# Reshaping a nanobody against succinate dehydrogenase assembly factor 2

The starting design is a 124-residue nanobody modelled against succinate dehydrogenase assembly factor 2 from Candidatus Legionella polyplacis, or possibly one domain of it. Every structure and every change in binding here is a prediction, not a measurement.

Target: MINSILSKRYRKIKWRCRRGILELDLIFRKFVNNNISLLSNKQLFFFEILINYDDQVLFDWFMGYKFPSDKNIQNIIETININNFIYK

Starting nanobody: QVQLVESGGGLVQAGGSLTLSCVASGRTSDIVIMGWFRQAPGKEREFVAAIGRSGVNTNYADSVKGRFTISRDDAKNTVYLQMNSLKPEETAVYYCAADNRSYALGMRGNIKYWGQGTQVTVSS

A model of the two together, with the target as the first chain:
Amino acid sequence: MINSILSKRYRKIKWRCRRGILELDLIFRKFVNNNISLLSNKQLFFFEILINYDDQVLFDWFMGYKFPSDKNIQNIIETININNFIYK
Amino acid sequence: QVQLVESGGGLVQAGGSLTLSCVASGRTSDIVIMGWFRQAPGKEREFVAAIGRSGVNTNYADSVKGRFTISRDDAKNTVYLQMNSLKPEETAVYYCAADNRSYALGMRGNIKYWGQGTQVTVSS
């Protein structure tokens, strides 16, 4: 039961990480491939919220054109940036 | 547009401690990650530690976890690396590094901003 629930959750996340903007697709694939099973419950919760935003909103945030007002969203974006920075 | 200046390097005995500082100046509002790399003679530059803009999110190379601590002081635009229990193999030039928002395709690209480096020498 628990393993089946987690597996379904990860499949949904991976599906939602497919993006129509190349930069976002690369950012999310790199992060998920290296980190999804290592995220804390809190990190995973906010990651799931993050990937429900529209591509243009996410693009503006990751490229630094705009910044989210929610500190938890800022935090998960920063987590992605740090992990992608290191795993080149 | 961004200048990074390291300080605090020097000679220290094995088991000793040292604190490195990196002061950022110029157009620092674009910097979303700062960190430290090191390069020993004849070796490739390797990652040591990184800290996000918020000061909360950090990451460390496995070889330094538990011994090194990265932190930042927003008021001074300064990032610190506290190095404890130093080992002789950690002798290297330590470089401050920073990157802006343009990291998405940086899989082949170099980190954008580097300091000049500070020598750390750990004697046996």

Numbering runs sequentially along each chain, without an antibody scheme. The nanobody sits against a helix near the target's C-terminus. Its I33, F37, A50, D99 and I111 surround target F85, its F47 meets target I86, and CDR2 hydrogen-bonds to target N75, E78 and T79. CDR3 reaches across to target L26, I27 and M63.

Each design makes one replacement in the incumbent, the best nanobody so far, and is compared with it.

## 1. I33->V

Does I33->V raise binding? It does, in the prediction. In CDR1, isoleucine lies against target I82 and F85. Valine keeps both and adds target N81. Elsewhere, the nanobody's A97 meets target F85 and its D99 forms a salt bridge with target K88, while its A104 leaves target I27. The shorter hydrophobic side chain may let the helix settle closer. This design becomes the incumbent.

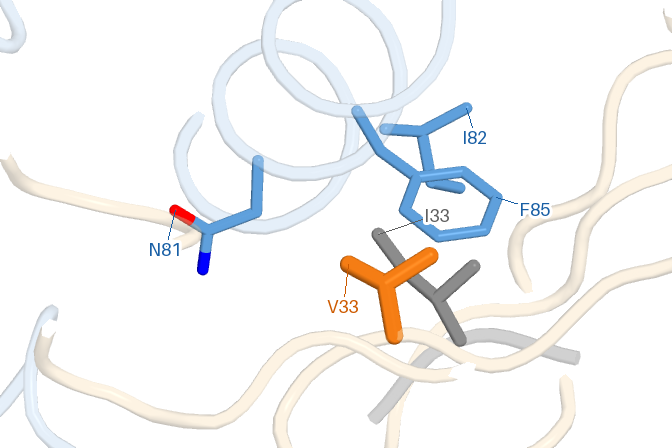
I33->V beside target N81, I82 and F85, with the old side chain gray, the new one orange and target residues blue. In every panel, a dashed line is a polar contact in that particular model; some don't hold up in repeat predictions, and the text doesn't count them.

## 2. R53->H

Should R53->H go into an affinity-maturation round? It is optional, as predicted binding seems unaffected. This CDR2 arginine rests against target F67, and histidine does too, suggesting that the contact needs no full positive charge. The incumbent keeps R53.

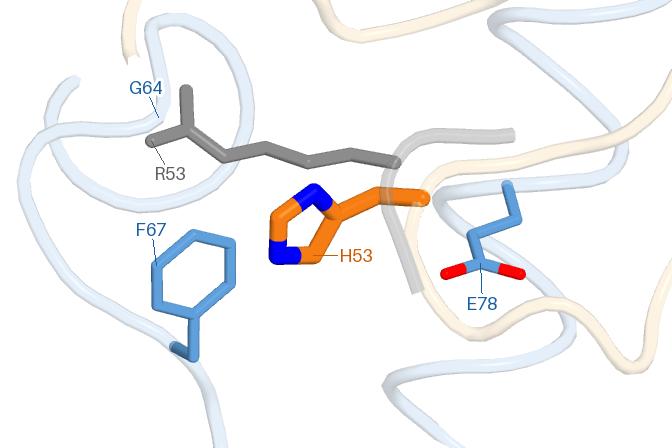
R53->H with target G64, F67 and E78.

## 3. R53->L

Does R53->L leave binding intact? Yes, the model has it essentially untouched. Leucine only grazes target F67 and E78. Since loosening the F67 contact costs nothing evident, this side chain probably contributes little. R53 stays.

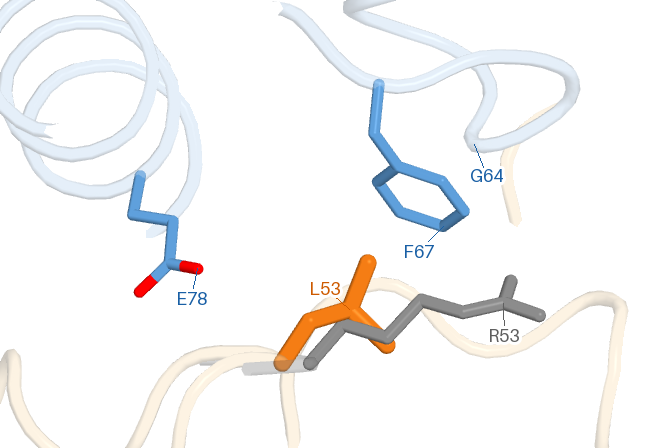
R53->L with target G64, F67 and E78.

## 4. G52->D

Does G52->D help, hurt or make no difference? It hurts predicted binding badly. The CDR2 glycine just brushes target E78 and I82, and aspartate puts a negative charge beside that glutamate. The nanobody's S54 loses its hydrogen bonding to E78 and its R53 leaves target F67, despite gains elsewhere that include a bond from its N59 to target N83. Repulsion may contribute, but so may crowding where there was no side chain. The glycine stays.

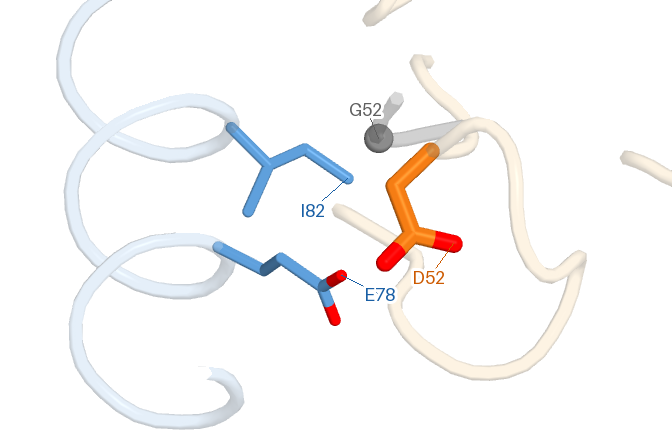
G52->D beside target E78 and I82.

## 5. T58->I

What would you expect from T58->I? Weaker binding, according to the model. Threonine and isoleucine both make only glancing contact with target I82 from CDR2, so the contacts don't explain the loss. The incumbent keeps T58.

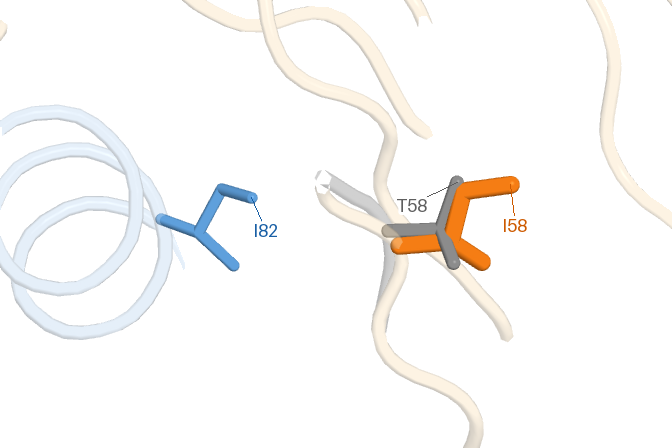
T58->I near target I82.

## 6. I111->F

Does I111->F strengthen binding? No, it is predicted to weaken it sharply. This CDR3 isoleucine fits against target F85 and K88. With phenylalanine, the model cannot place the nanobody reliably, so the new contacts are unknown. A rigid ring may be too bulky here. I111 stays.

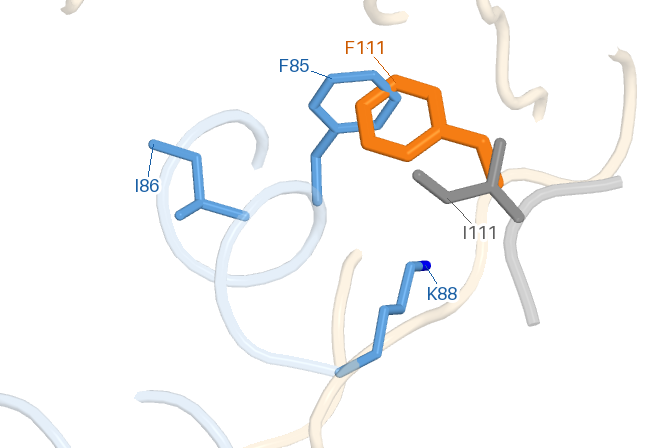
I111->F with target F85, I86 and K88, the variant laid onto the earlier design's pose.

## 7. G35->N

Does G35->N belong in a maturation round? No, it seems to undermine predicted binding severely. The CDR1 glycine lightly touches target F85, and the asparagine design finds no dependable binding position. A polar amide may be a poor occupant of the space beside that ring. The incumbent is unchanged.

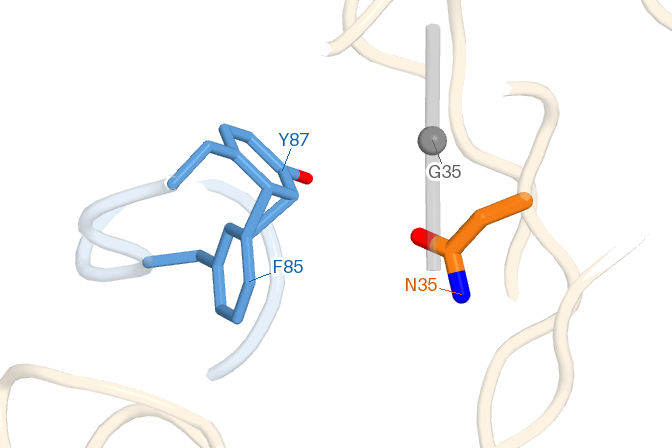
G35->N with target F85 and Y87.

## 8. G35->W

Does binding survive G35->W intact? No, the prediction shows it impaired. Tryptophan makes fuller contact with target F85 than glycine does, but the pose shifts. The nanobody's V33 and A50 lose F85, and V33 also loses target N81, while CDR2 gains hydrogen bonds to target N75 and N83.

Tryptophan costs less than asparagine, so size alone is not the explanation. Both may intrude on the space for F85, with the aromatic ring partly compensating. G35 stays.

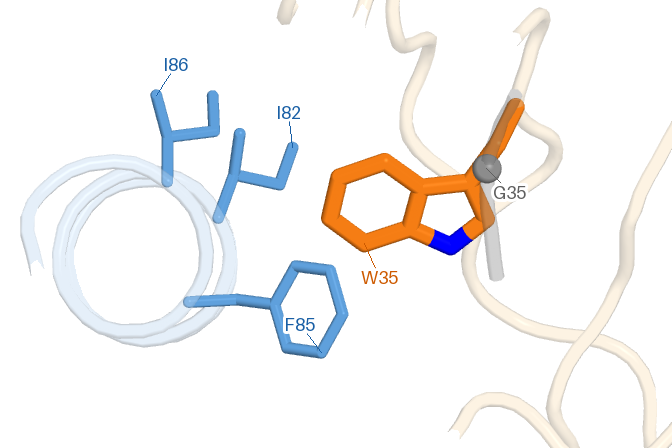
G35->W beside target I82, F85 and I86.

## 9. N59->W

Is N59->W helpful, harmful or neutral? Harmful, by the model's reckoning. The CDR2 asparagine sits against target I86, whereas tryptophan lies across target E78, T79 and I82. The nanobody's V33 also loses target N81. The broad ring may cover more helix at the expense of the existing fit. N59 is retained.

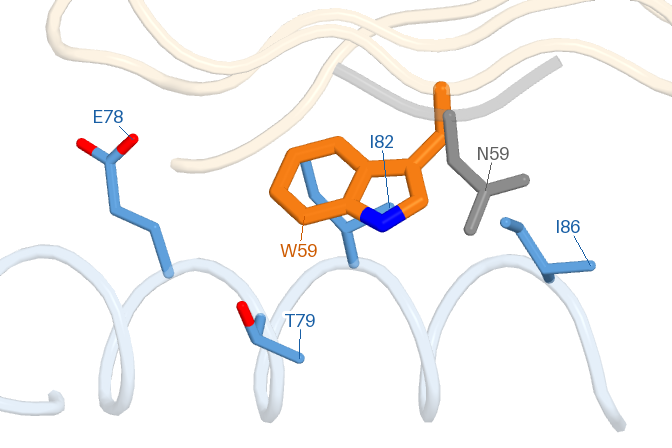
N59->W with target E78, T79, I82 and I86.

## 10. V32->S

What should V32->S do to binding? Expect roughly no change. This CDR1 valine skims target F62, M63 and N81, and serine skims only N81. The nanobody's R53 also leaves target F67. These contacts appear dispensable, and the incumbent keeps V32.

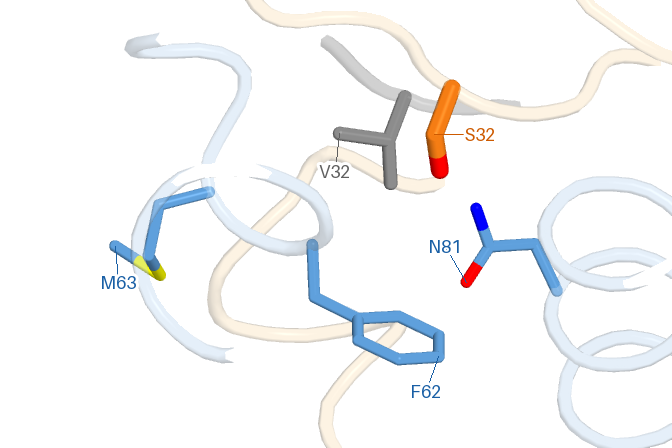
V32->S near target F62, M63 and N81.

## 11. G52->F

Does G52->F raise binding? It doesn't; predicted binding falls steeply. Where glycine sits lightly by target E78 and I82, phenylalanine leaves the model without a trustworthy arrangement. It is uncharged, which points to lack of room as a problem at this position. G52 stays.

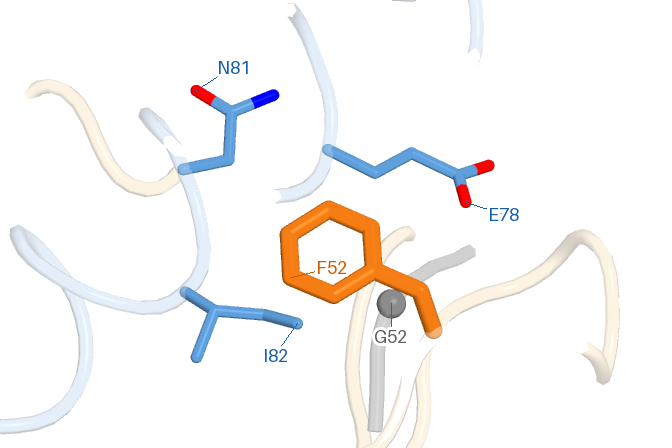
G52->F with target E78, N81 and I82.

## 12. G52->Q

Is G52->Q worth taking into maturation? No, it is predicted to do serious damage. Glutamine is flexible and could in principle hydrogen-bond to target E78, yet again no reliable pose emerges. Even a polar, adaptable side chain seems hard to accommodate, and the glycine remains.

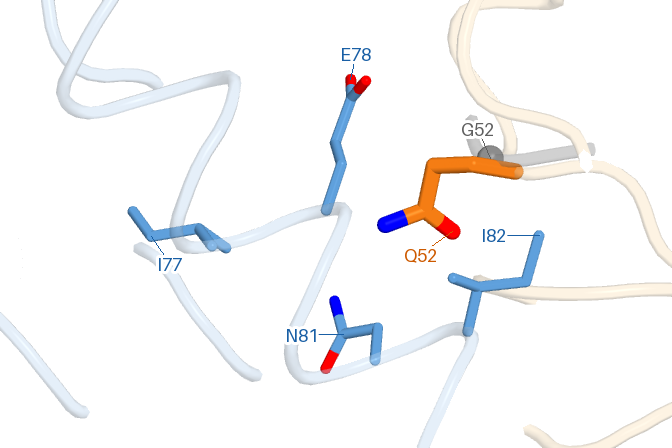
G52->Q with target I77, E78, N81 and I82.

## 13. K112->F

Does K112->F preserve binding? Yes, and it is predicted to improve it. The CDR3 lysine has no consistent partner on the target, but phenylalanine lies against target F85 and K88. The nanobody's W114 also meets K88, while its D99 loses the salt bridge and its I111 leaves F85.

The new ring plausibly gains by covering both an aromatic neighbour and the hydrocarbon stem of K88. Removing a positive charge near that lysine may help too. This design becomes the incumbent.

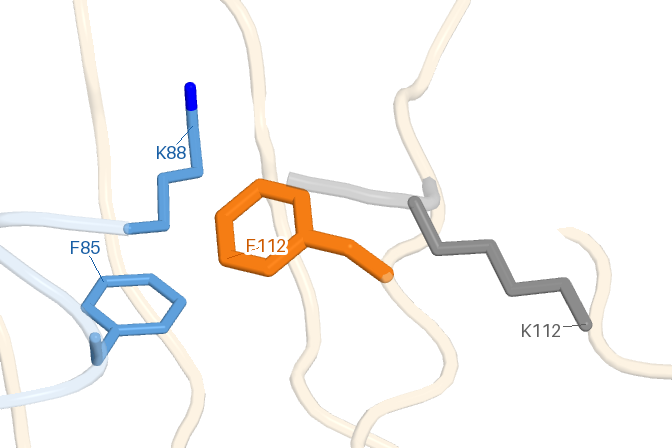
K112->F beside target F85 and K88.

## 14. Y103->W

How does Y103->W rate? Neutral, in the prediction. In the incumbent, this CDR3 tyrosine makes no lasting contact, while tryptophan reaches target I27 and M63. The added hydrophobic contact brings no evident gain, for reasons the contacts don't reveal. Y103 stays.

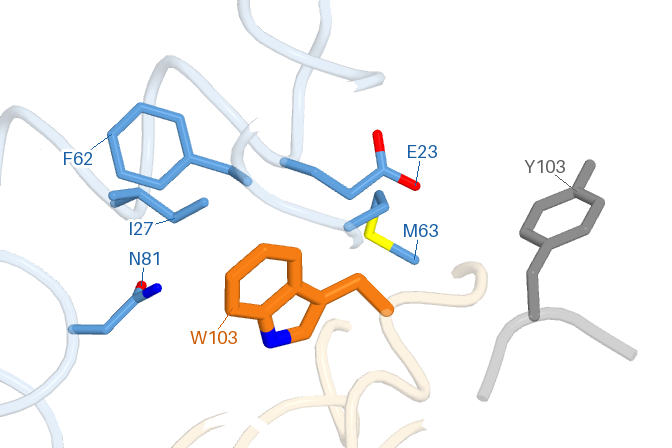
Y103->W with target E23, I27, F62, M63 and N81, the old nanobody laid onto the new pose.

## 15. N57->V

What would you expect if N57->V were tested against the target? Probably stronger binding, the model says. The CDR2 asparagine hydrogen-bonds to target N75 and E78. Valine gives up those bonds, stays against both residues and adds target I82. The nanobody also loses R53's backbone bond to E78 and W114's contact with target K88.

Surface hydrogen bonds compete with water, so covering hydrophobic I82 may be worth more than keeping them. This design takes over as incumbent.

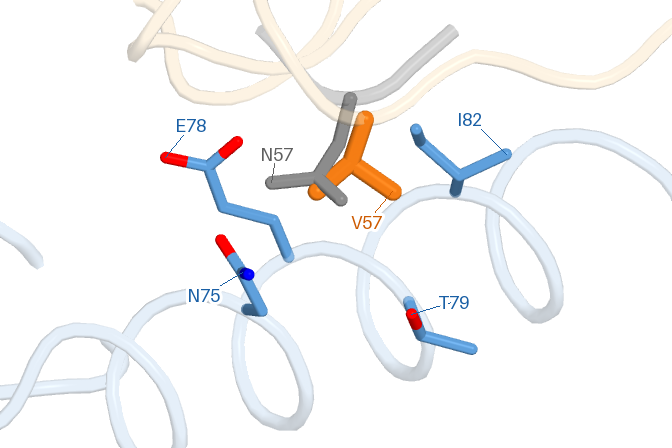
N57->V beside target N75, E78, T79 and I82.

## 16. R101->P

Does R101->P increase binding? No, predicted binding is flat. The CDR3 arginine brushes target M63 and Y65. Proline sits more firmly against M63, and the nanobody's L105 meets target E23. The loop appears to tolerate the rigid residue without profiting from it. R101 stays.

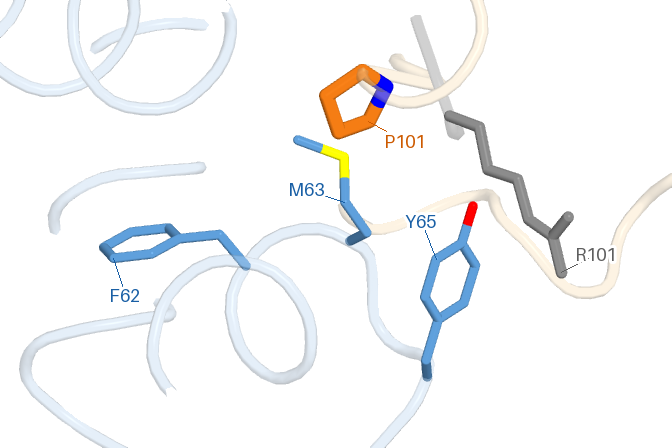
R101->P with target F62, M63 and Y65.

## 17. L105->R

Should L105->R go forward for maturation? It is optional, with no evident effect on predicted binding. Neither leucine nor arginine holds a stable contact with the target from this CDR3 position, which probably explains why adding a charge matters so little. L105 is kept.

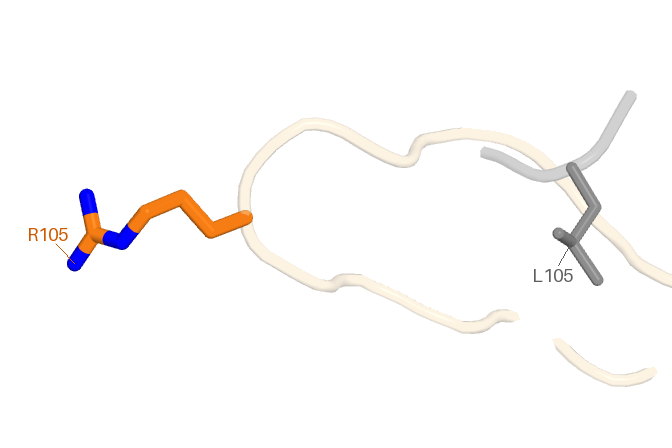
L105->R, the old nanobody laid onto the new pose, with no target residue close enough to draw.

## 18. G52->Y

Does G52->Y leave binding intact? No, the model shows it heavily impaired. Tyrosine presses against target E78 and N81, but its CDR2 neighbours pay: R53 loses target F67, S54 loses its backbone bond to E78, and V57 loses target N75. Acidic, amide and aromatic replacements all fare badly, suggesting that the loop needs glycine's small size or backbone freedom. G52 stays.

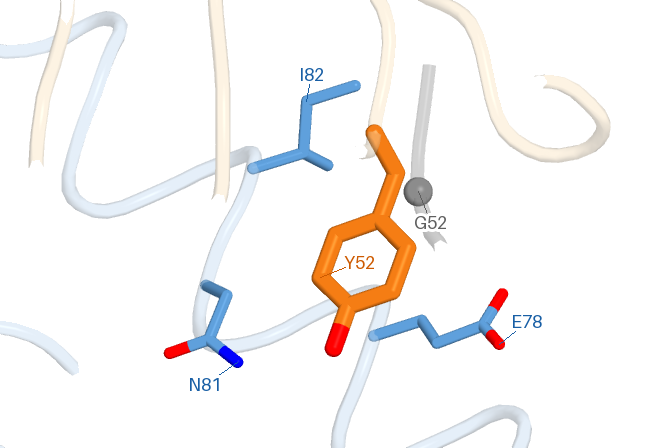
G52->Y beside target E78, N81 and I82.

## 19. M107->R

Does M107->R help, hurt or do neither? Neither, as modelled. The CDR3 methionine rests against target L22 and E23. Arginine only grazes E23 and forms no salt bridge despite the opposite charge. This patch seems to add little, and M107 stays.

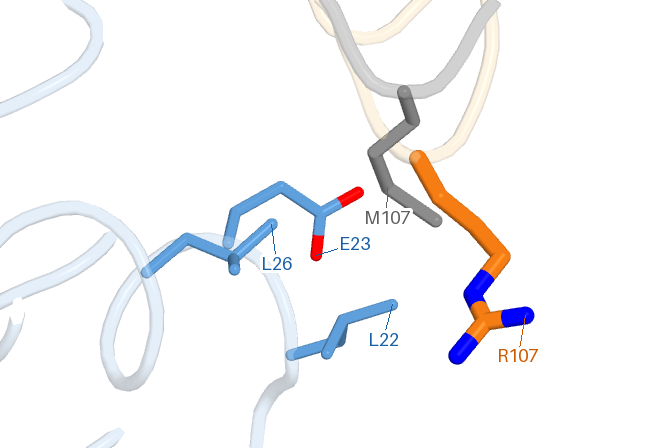
M107->R with target L22, E23 and L26.

## What this target wants

The best design carries I33->V, K112->F and N57->V. It is predicted to bind far better than the start, with moderate confidence in the modelled interface.

Final nanobody: QVQLVESGGGLVQAGGSLTLSCVASGRTSDIVVMGWFRQAPGKEREFVAAIGRSGVVTNYADSVKGRFTISRDDAKNTVYLQMNSLKPEETAVYYCAADNRSYALGMRGNIFYWGQGTQVTVSS

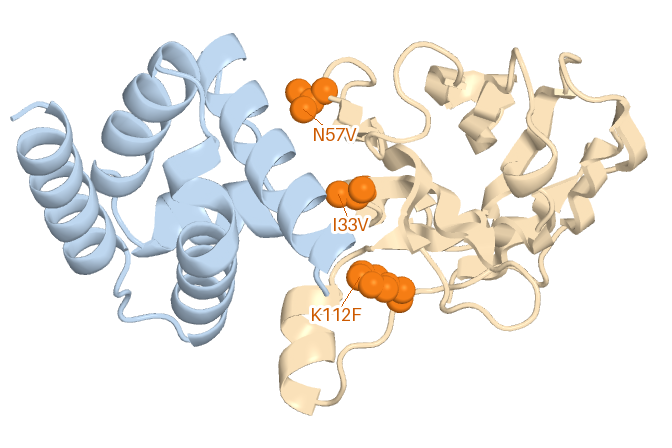
The final complex, with the target pale blue, the nanobody pale orange and side chains that differ from the start as orange spheres.

The predictions favor a close, largely hydrophobic fit along the target helix from N75 to I86. Target F85 is the centre, surrounded by the nanobody's V33, F37, A50, A97, D99 and F112. They favor compact valines at nanobody positions 33 and 57, both against target I82, and an aromatic ring at 112 that covers target F85 and K88. In the final model, the nanobody's F47 and N59 hold target I86, while its S54 and N59 hydrogen-bond to target E78 and N83 respectively.

The predictions also favor keeping the nanobody's glycines at 35 and 52, and avoiding isoleucine at 58, tryptophan at 59 and phenylalanine at 111. Its positions 32, 53, 101, 103, 105 and 107 tolerate the replacements tried but offer no predicted gain. Extra contact appears most useful around target I82 and F85, provided it leaves the helix room to sit.